# A nanobody at the surface of a DUF4440 protein

The target was a DUF4440 domain-containing protein from Pseudomonas.

Target sequence: MLNAHVHLASCLERRRCEALLKSDQAELDLLLSPKLVYMHSTGVRDNKNSFLTKLADGSLKYLSLEFSQIGAQASDDSLIVTGLMTAKVLKAGQEKAVSSLFMTVWANEELAGGRRWRLFAHQGCPKV

Starting nanobody, numbered sequentially like the target: EVQLVESGGGLVQAGGSLRLSCVASGIDLSNYMLAWYRQPPGNERDWVATIDGGKTEYADSVKGRFTVSRDNAKNTLYLQMNSLEPEDTATYYCWDFEEEIWGQGTLVTVSS

Every structure and binding outcome here was a prediction, with no laboratory measurement behind it.

## The helical face and its edges

If I had to sum up the predicted effect of the binder swap F97M in a word, it'd be neutral. In CDR3, F97 had rested against target L8. Methionine also reached target H7 and C11 and kept the backbone hydrogen bond to W117, but binder M33 lost L8. One greasy side chain seemed to stand in for another, and F97 stayed.

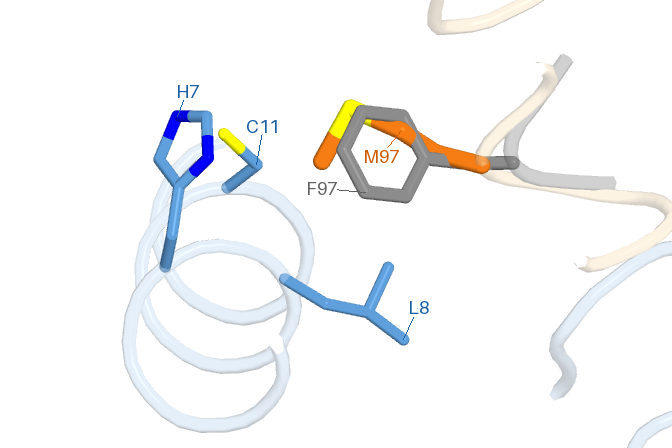
F97M beside target H7, L8 and C11, with the old side chain gray, the new one orange and target residues blue. Here and below, any dashes link polar atoms that lie close in one sampled model; only those that persist from model to model count as bonds in the text.

So, the M33I variant versus the starting design: the variant was predicted to bind tighter. This CDR1 position traded target L8 for L12 while holding C11 and R15. Binder D52 gained contact with C11, though T50 lost its hydrogen bond to target H7. Compact, branched isoleucine perhaps fitted this helix better, and it was carried forward.

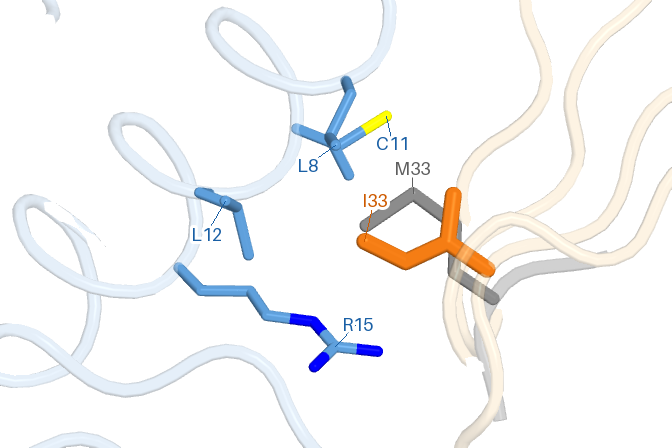
M33I with target L8, C11, L12 and R15.

After K55Q, the modelled interface was plausibly as stable as before. In CDR2, glutamine lay against target R14 just as lysine had, suggesting that the positive charge mattered little. K55 stayed.

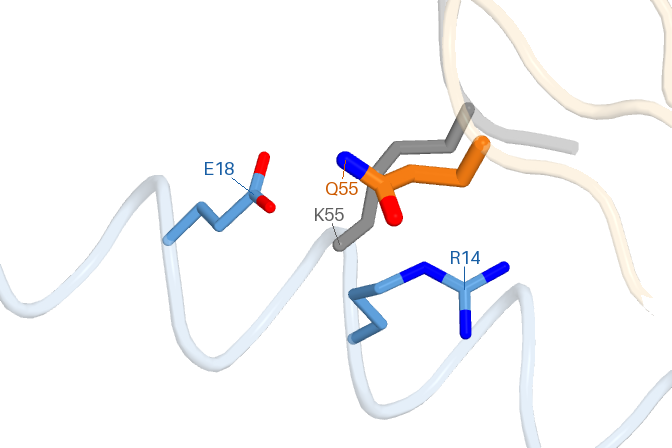
K55Q near target R14 and E18.

With E100K, predicted affinity held steady. This CDR3 glutamate had formed a salt bridge with target R115. Lysine instead paired with target D77 and hydrogen-bonded to the D76 backbone. It looked like an even exchange of partners, and the swap was set aside.

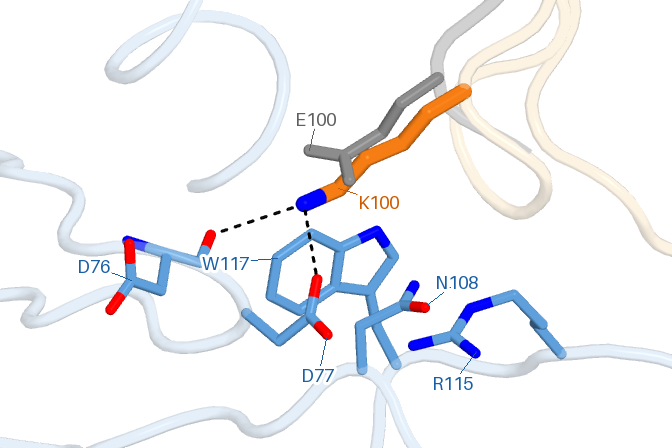
E100K among target D76, D77, N108, R115 and W117.

My word for K55T+F97W, going by the prediction, would be neutral. Threonine still touched target R14, while tryptophan kept phenylalanine's contacts with target A4, L8 and W117 and added H5. The larger ring was accommodated, but neither swap was kept.

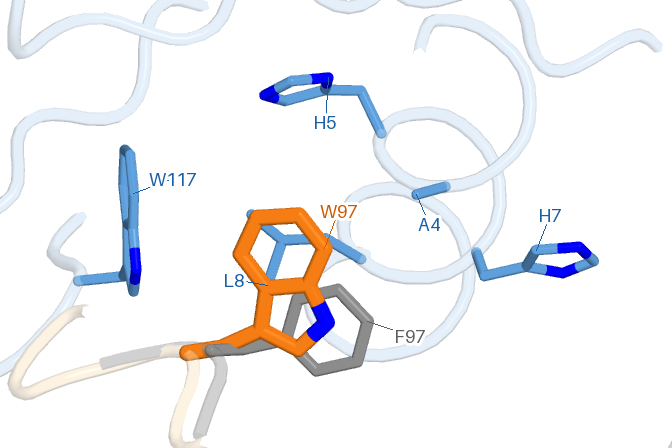
F97W with target A4, H5, H7, L8 and W117.

So, I33F versus the best design so far: the variant was predicted to bind far more weakly. Phenylalanine held target C11 and touched L8 but gave up L12 and R15. Binder N31 also lost its backbone hydrogen bond to R15, and D52 left C11. The rigid ring was probably too bulky for a spot that took methionine or isoleucine.

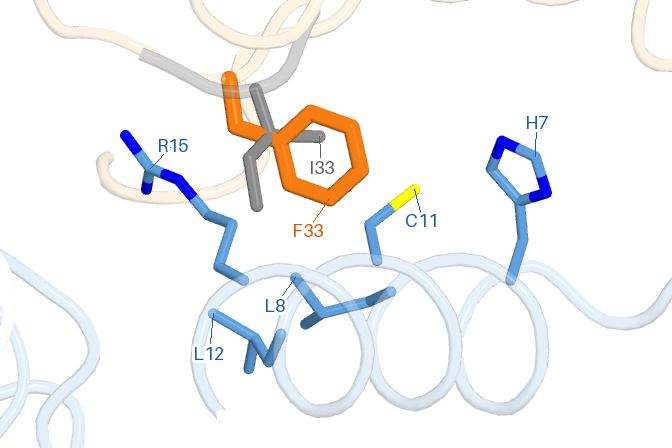
I33F against target H7, L8, C11, L12 and R15.

## Around R14, R15 and R115

K55I+E99G left the modelled interface plausibly less stable. Isoleucine preserved the contact with target R14, but glycine, having no side chain, hardly reached the target R115 that E99 had leaned on. Given the earlier tolerance at binder position 55, I suspected the glycine, though neither swap was tested alone.

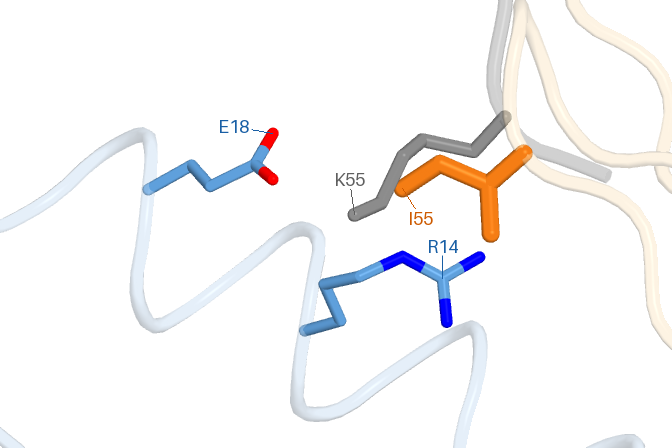
K55I near target R14 and E18.

With G53R, predicted affinity rose. This CDR2 glycine had made no lasting contact, whereas arginine reached target E27 and formed a salt bridge. That new pairing apparently outweighed sitting near the positive target R15, and R53 joined I33 in the best design so far.

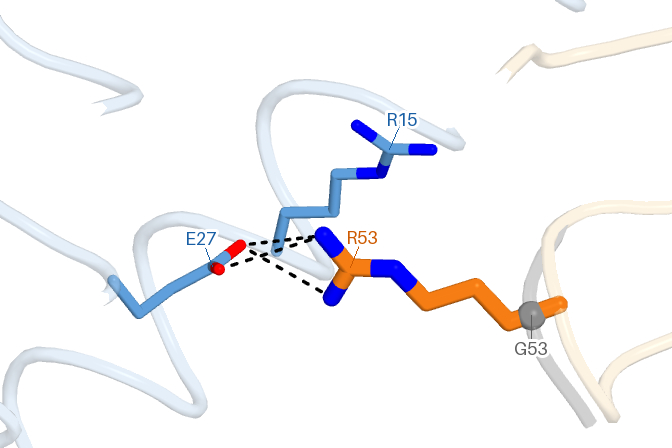
G53R with target R15 and E27.

In a word, the prediction for E57F was worse. The CDR2 glutamate had a salt bridge with target R14. Phenylalanine lay against R14 and H7, and binder T50 gained contacts with H7, but these evidently did not repay the lost charge pair.

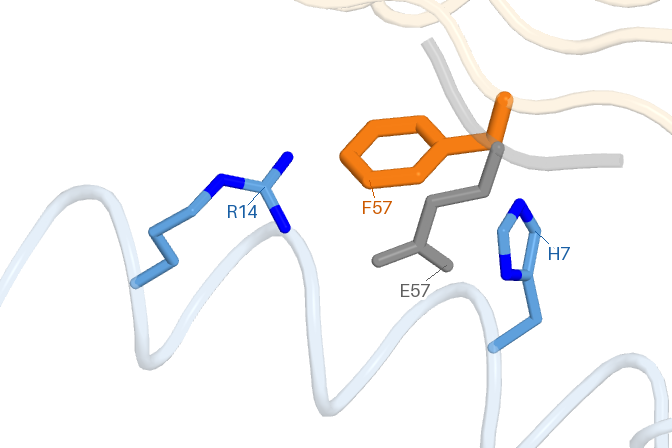
E57F beside target H7 and R14.

So, T50L+E99S against the best design so far: the variant was expected to bind more weakly. In CDR2, leucine settled onto target H7 and C11, which threonine had only grazed. Serine, however, lost E99's hydrogen bond to the target R115 backbone and most of its contact there. Shortening residue 99 had again accompanied a decline, though again with a second swap present.

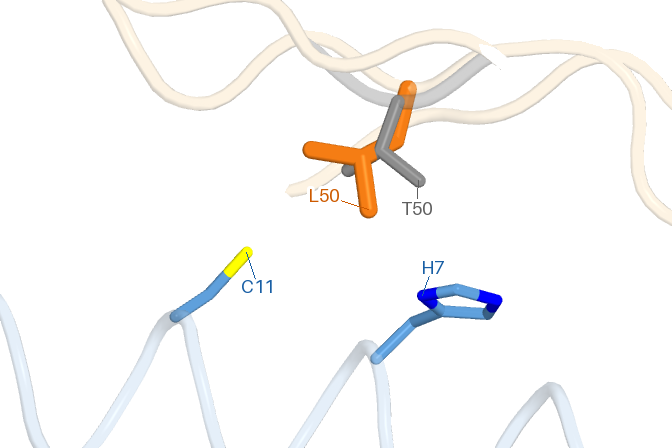
T50L beside target H7 and C11.

After Y32F, the computed interface was plausibly less stable. This CDR1 swap removed only a hydroxyl, and with it went a hydrogen bond to the target R115 backbone. Binder E100 also lost its hydrogen bond to target N108. The hydroxyl seemed to be a real anchor.

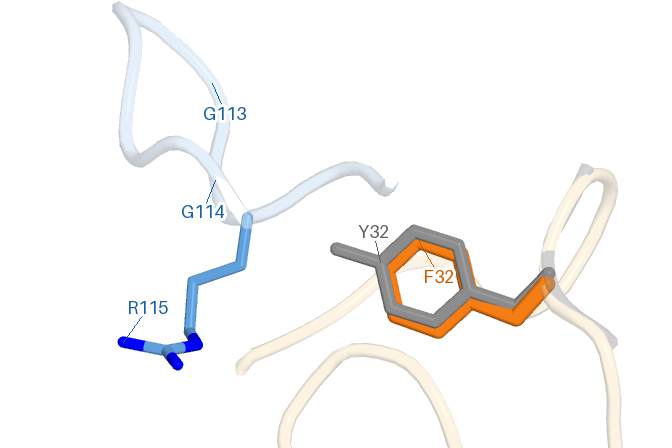
Y32F near target G113, G114 and R115.

## The strand residues and the acidic loop

Through E98F+E100R, predicted affinity rose. In CDR3, F98 kept the backbone hydrogen bond to target N108 and spread across R115, R116 and W117, where glutamate had touched only R115 and W117. Aromatic rings often lie well against arginine.

Binder R100 gave up the salt bridge to target R115 and now sat near it as a like charge. In return, it turned a repulsion from target D77 into a salt bridge, hydrogen-bonded to the D76 backbone and pressed against N108, keeping the hydrogen bond there. Both swaps were carried forward, and I couldn't divide the credit.

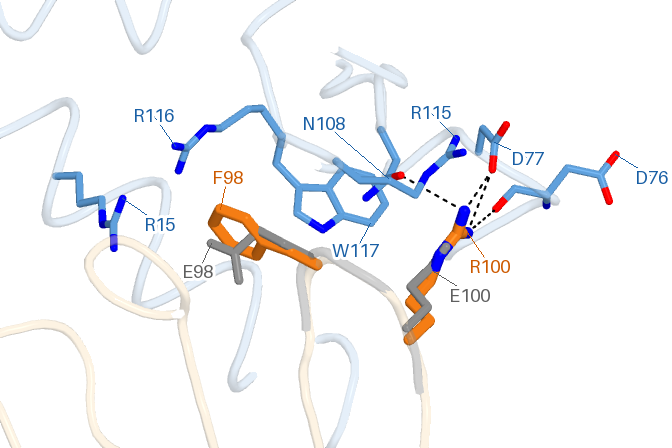
E98F+E100R among target R15, D76, D77, N108, R115, R116 and W117.

If I had to sum up the prediction for N31D in a word, it'd be better. In CDR1, aspartate retained asparagine's backbone hydrogen bond to target R15 and added salt bridges with R15 and R116. With almost the same shape, it offered a charge that suited both arginines. D31 entered the best design so far.

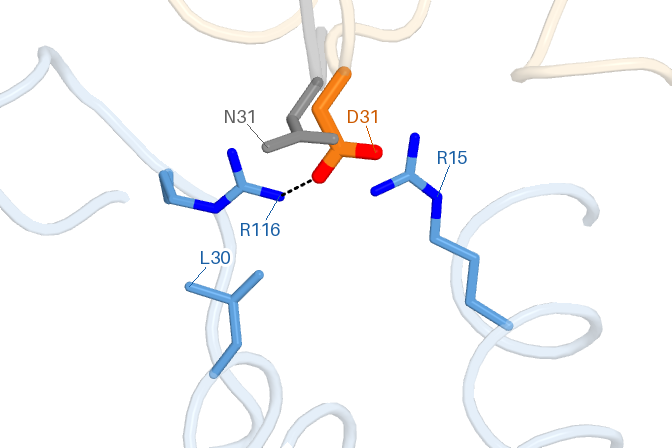
N31D with target R15, L30 and R116.

So, R100H versus that design: the variant was predicted to bind much more weakly. Histidine touched target W117 but lost arginine's links to D76, D77 and N108. It was probably too short, and too seldom charged, to replace them.

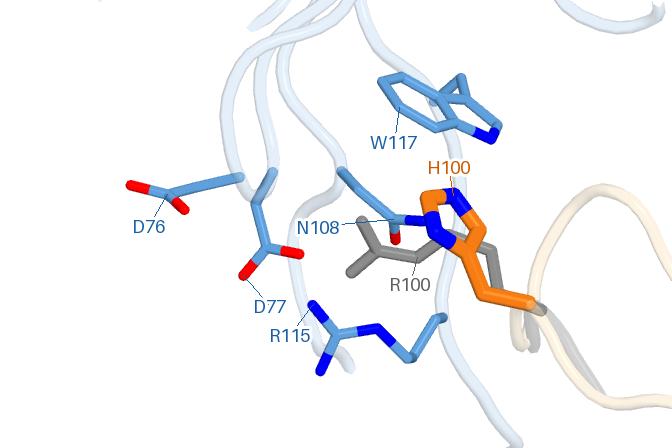
R100H among target D76, D77, N108, R115 and W117.

F97D made the modelled interface plausibly far less stable. Aspartate kept target L8 and the backbone bond to W117 but lost A4. Nearby, binder F98 let go of target R116, and E99 of R115. Pushing a charge into a site that had accepted three hydrophobic side chains was likely costly.

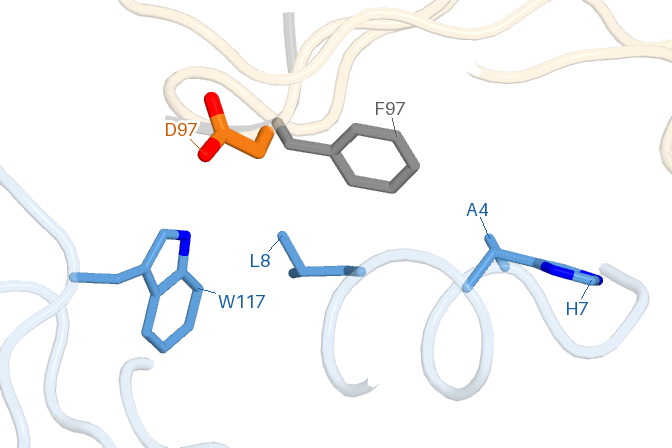
F97D with target A4, H7, L8 and W117.

With R100F, predicted affinity fell sharply. Like histidine, phenylalanine rested on target W117 and abandoned D76, D77 and N108, while binder F98 slipped off target R115. Ring contact apparently could not replace a flexible, charged side chain with a partner to pair with.

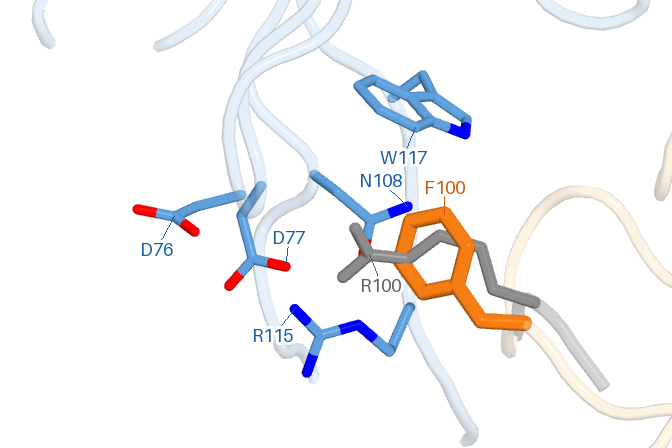
R100F among target D76, D77, N108, R115 and W117.

## The two faces of the binding site

The prediction for D52F, put briefly, was far worse. In CDR2, aspartate had touched target C11 and formed salt bridges with both R14 and R15. The variant could not be placed reliably on the target, so I had no new contacts to read. Losing both charge pairs while adding bulk was a likely cause.

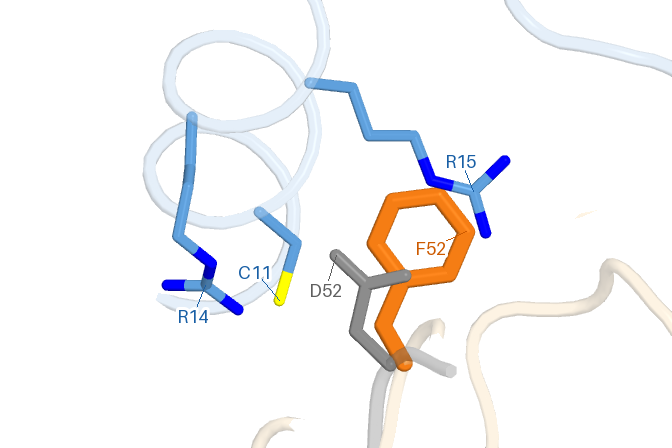
D52F, laid onto the earlier design's pose, with target C11, R14 and R15.

So, F97E+F98Q versus the best design so far: the variant was predicted to bind more weakly. Glutamate kept target L8 but lost A4. Glutamine held target R116 and gained a hydrogen bond to the W117 backbone, yet no longer lay across R115 and W117. Binder R100 also lost its hydrogen bond to target N108. Either missing ring, or both, could have been responsible.

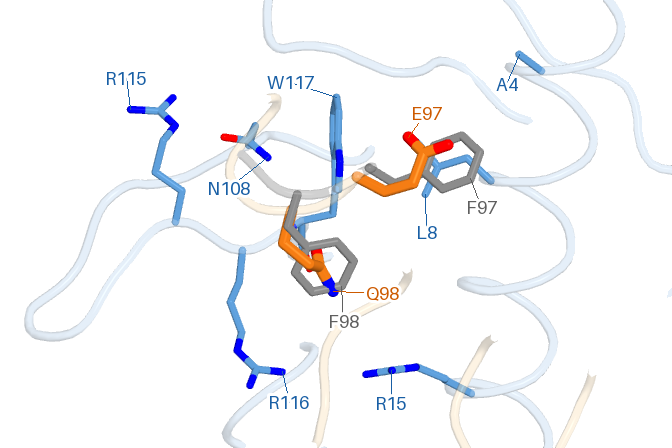
F97E+F98Q with target A4, L8, R15, N108, R115, R116 and W117.

## What this target wanted

The best design overall carried N31D+M33I+G53R+E98F+E100R. It was predicted to bind far better than the start, with a confidently modelled interface.

Final sequence: EVQLVESGGGLVQAGGSLRLSCVASGIDLSDYILAWYRQPPGNERDWVATIDRGKTEYADSVKGRFTVSRDNAKNTLYLQMNSLEPEDTATYYCWDFFERIWGQGTLVTVSS

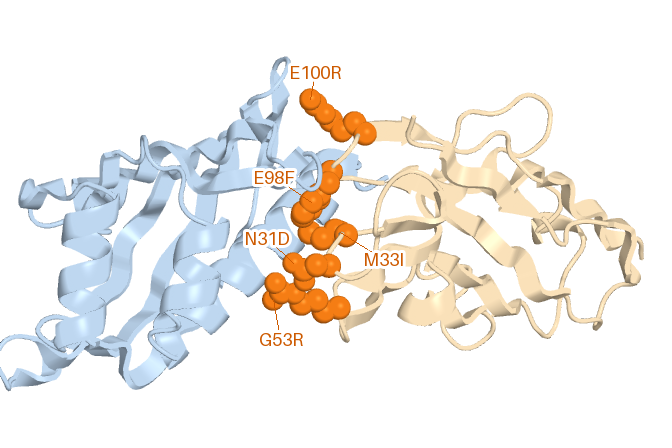
The final complex, with the target pale blue, the binder pale orange and the changed side chains as orange spheres.

The predictions favored acidic binder residues facing the target's arginines: D31 toward R15 and R116, D52 toward R14 and R15, and E57 toward R14. They also favored binder arginines reaching the target's acids, R53 to E27 and, in combination with F98 across R115 to W117, R100 to D77.

Along the target helix, they preferred a compact hydrophobic residue at binder position 33 and a sizeable one at 97. The target R115 backbone was best served by binder Y32's hydroxyl and, less certainly, by E99. Binder position 55 was forgiving.

The things to avoid, by these predictions, were phenylalanine at binder positions 32, 33, 52 or 57, a ring at 100, an acid at 97 and probably a short side chain at 99.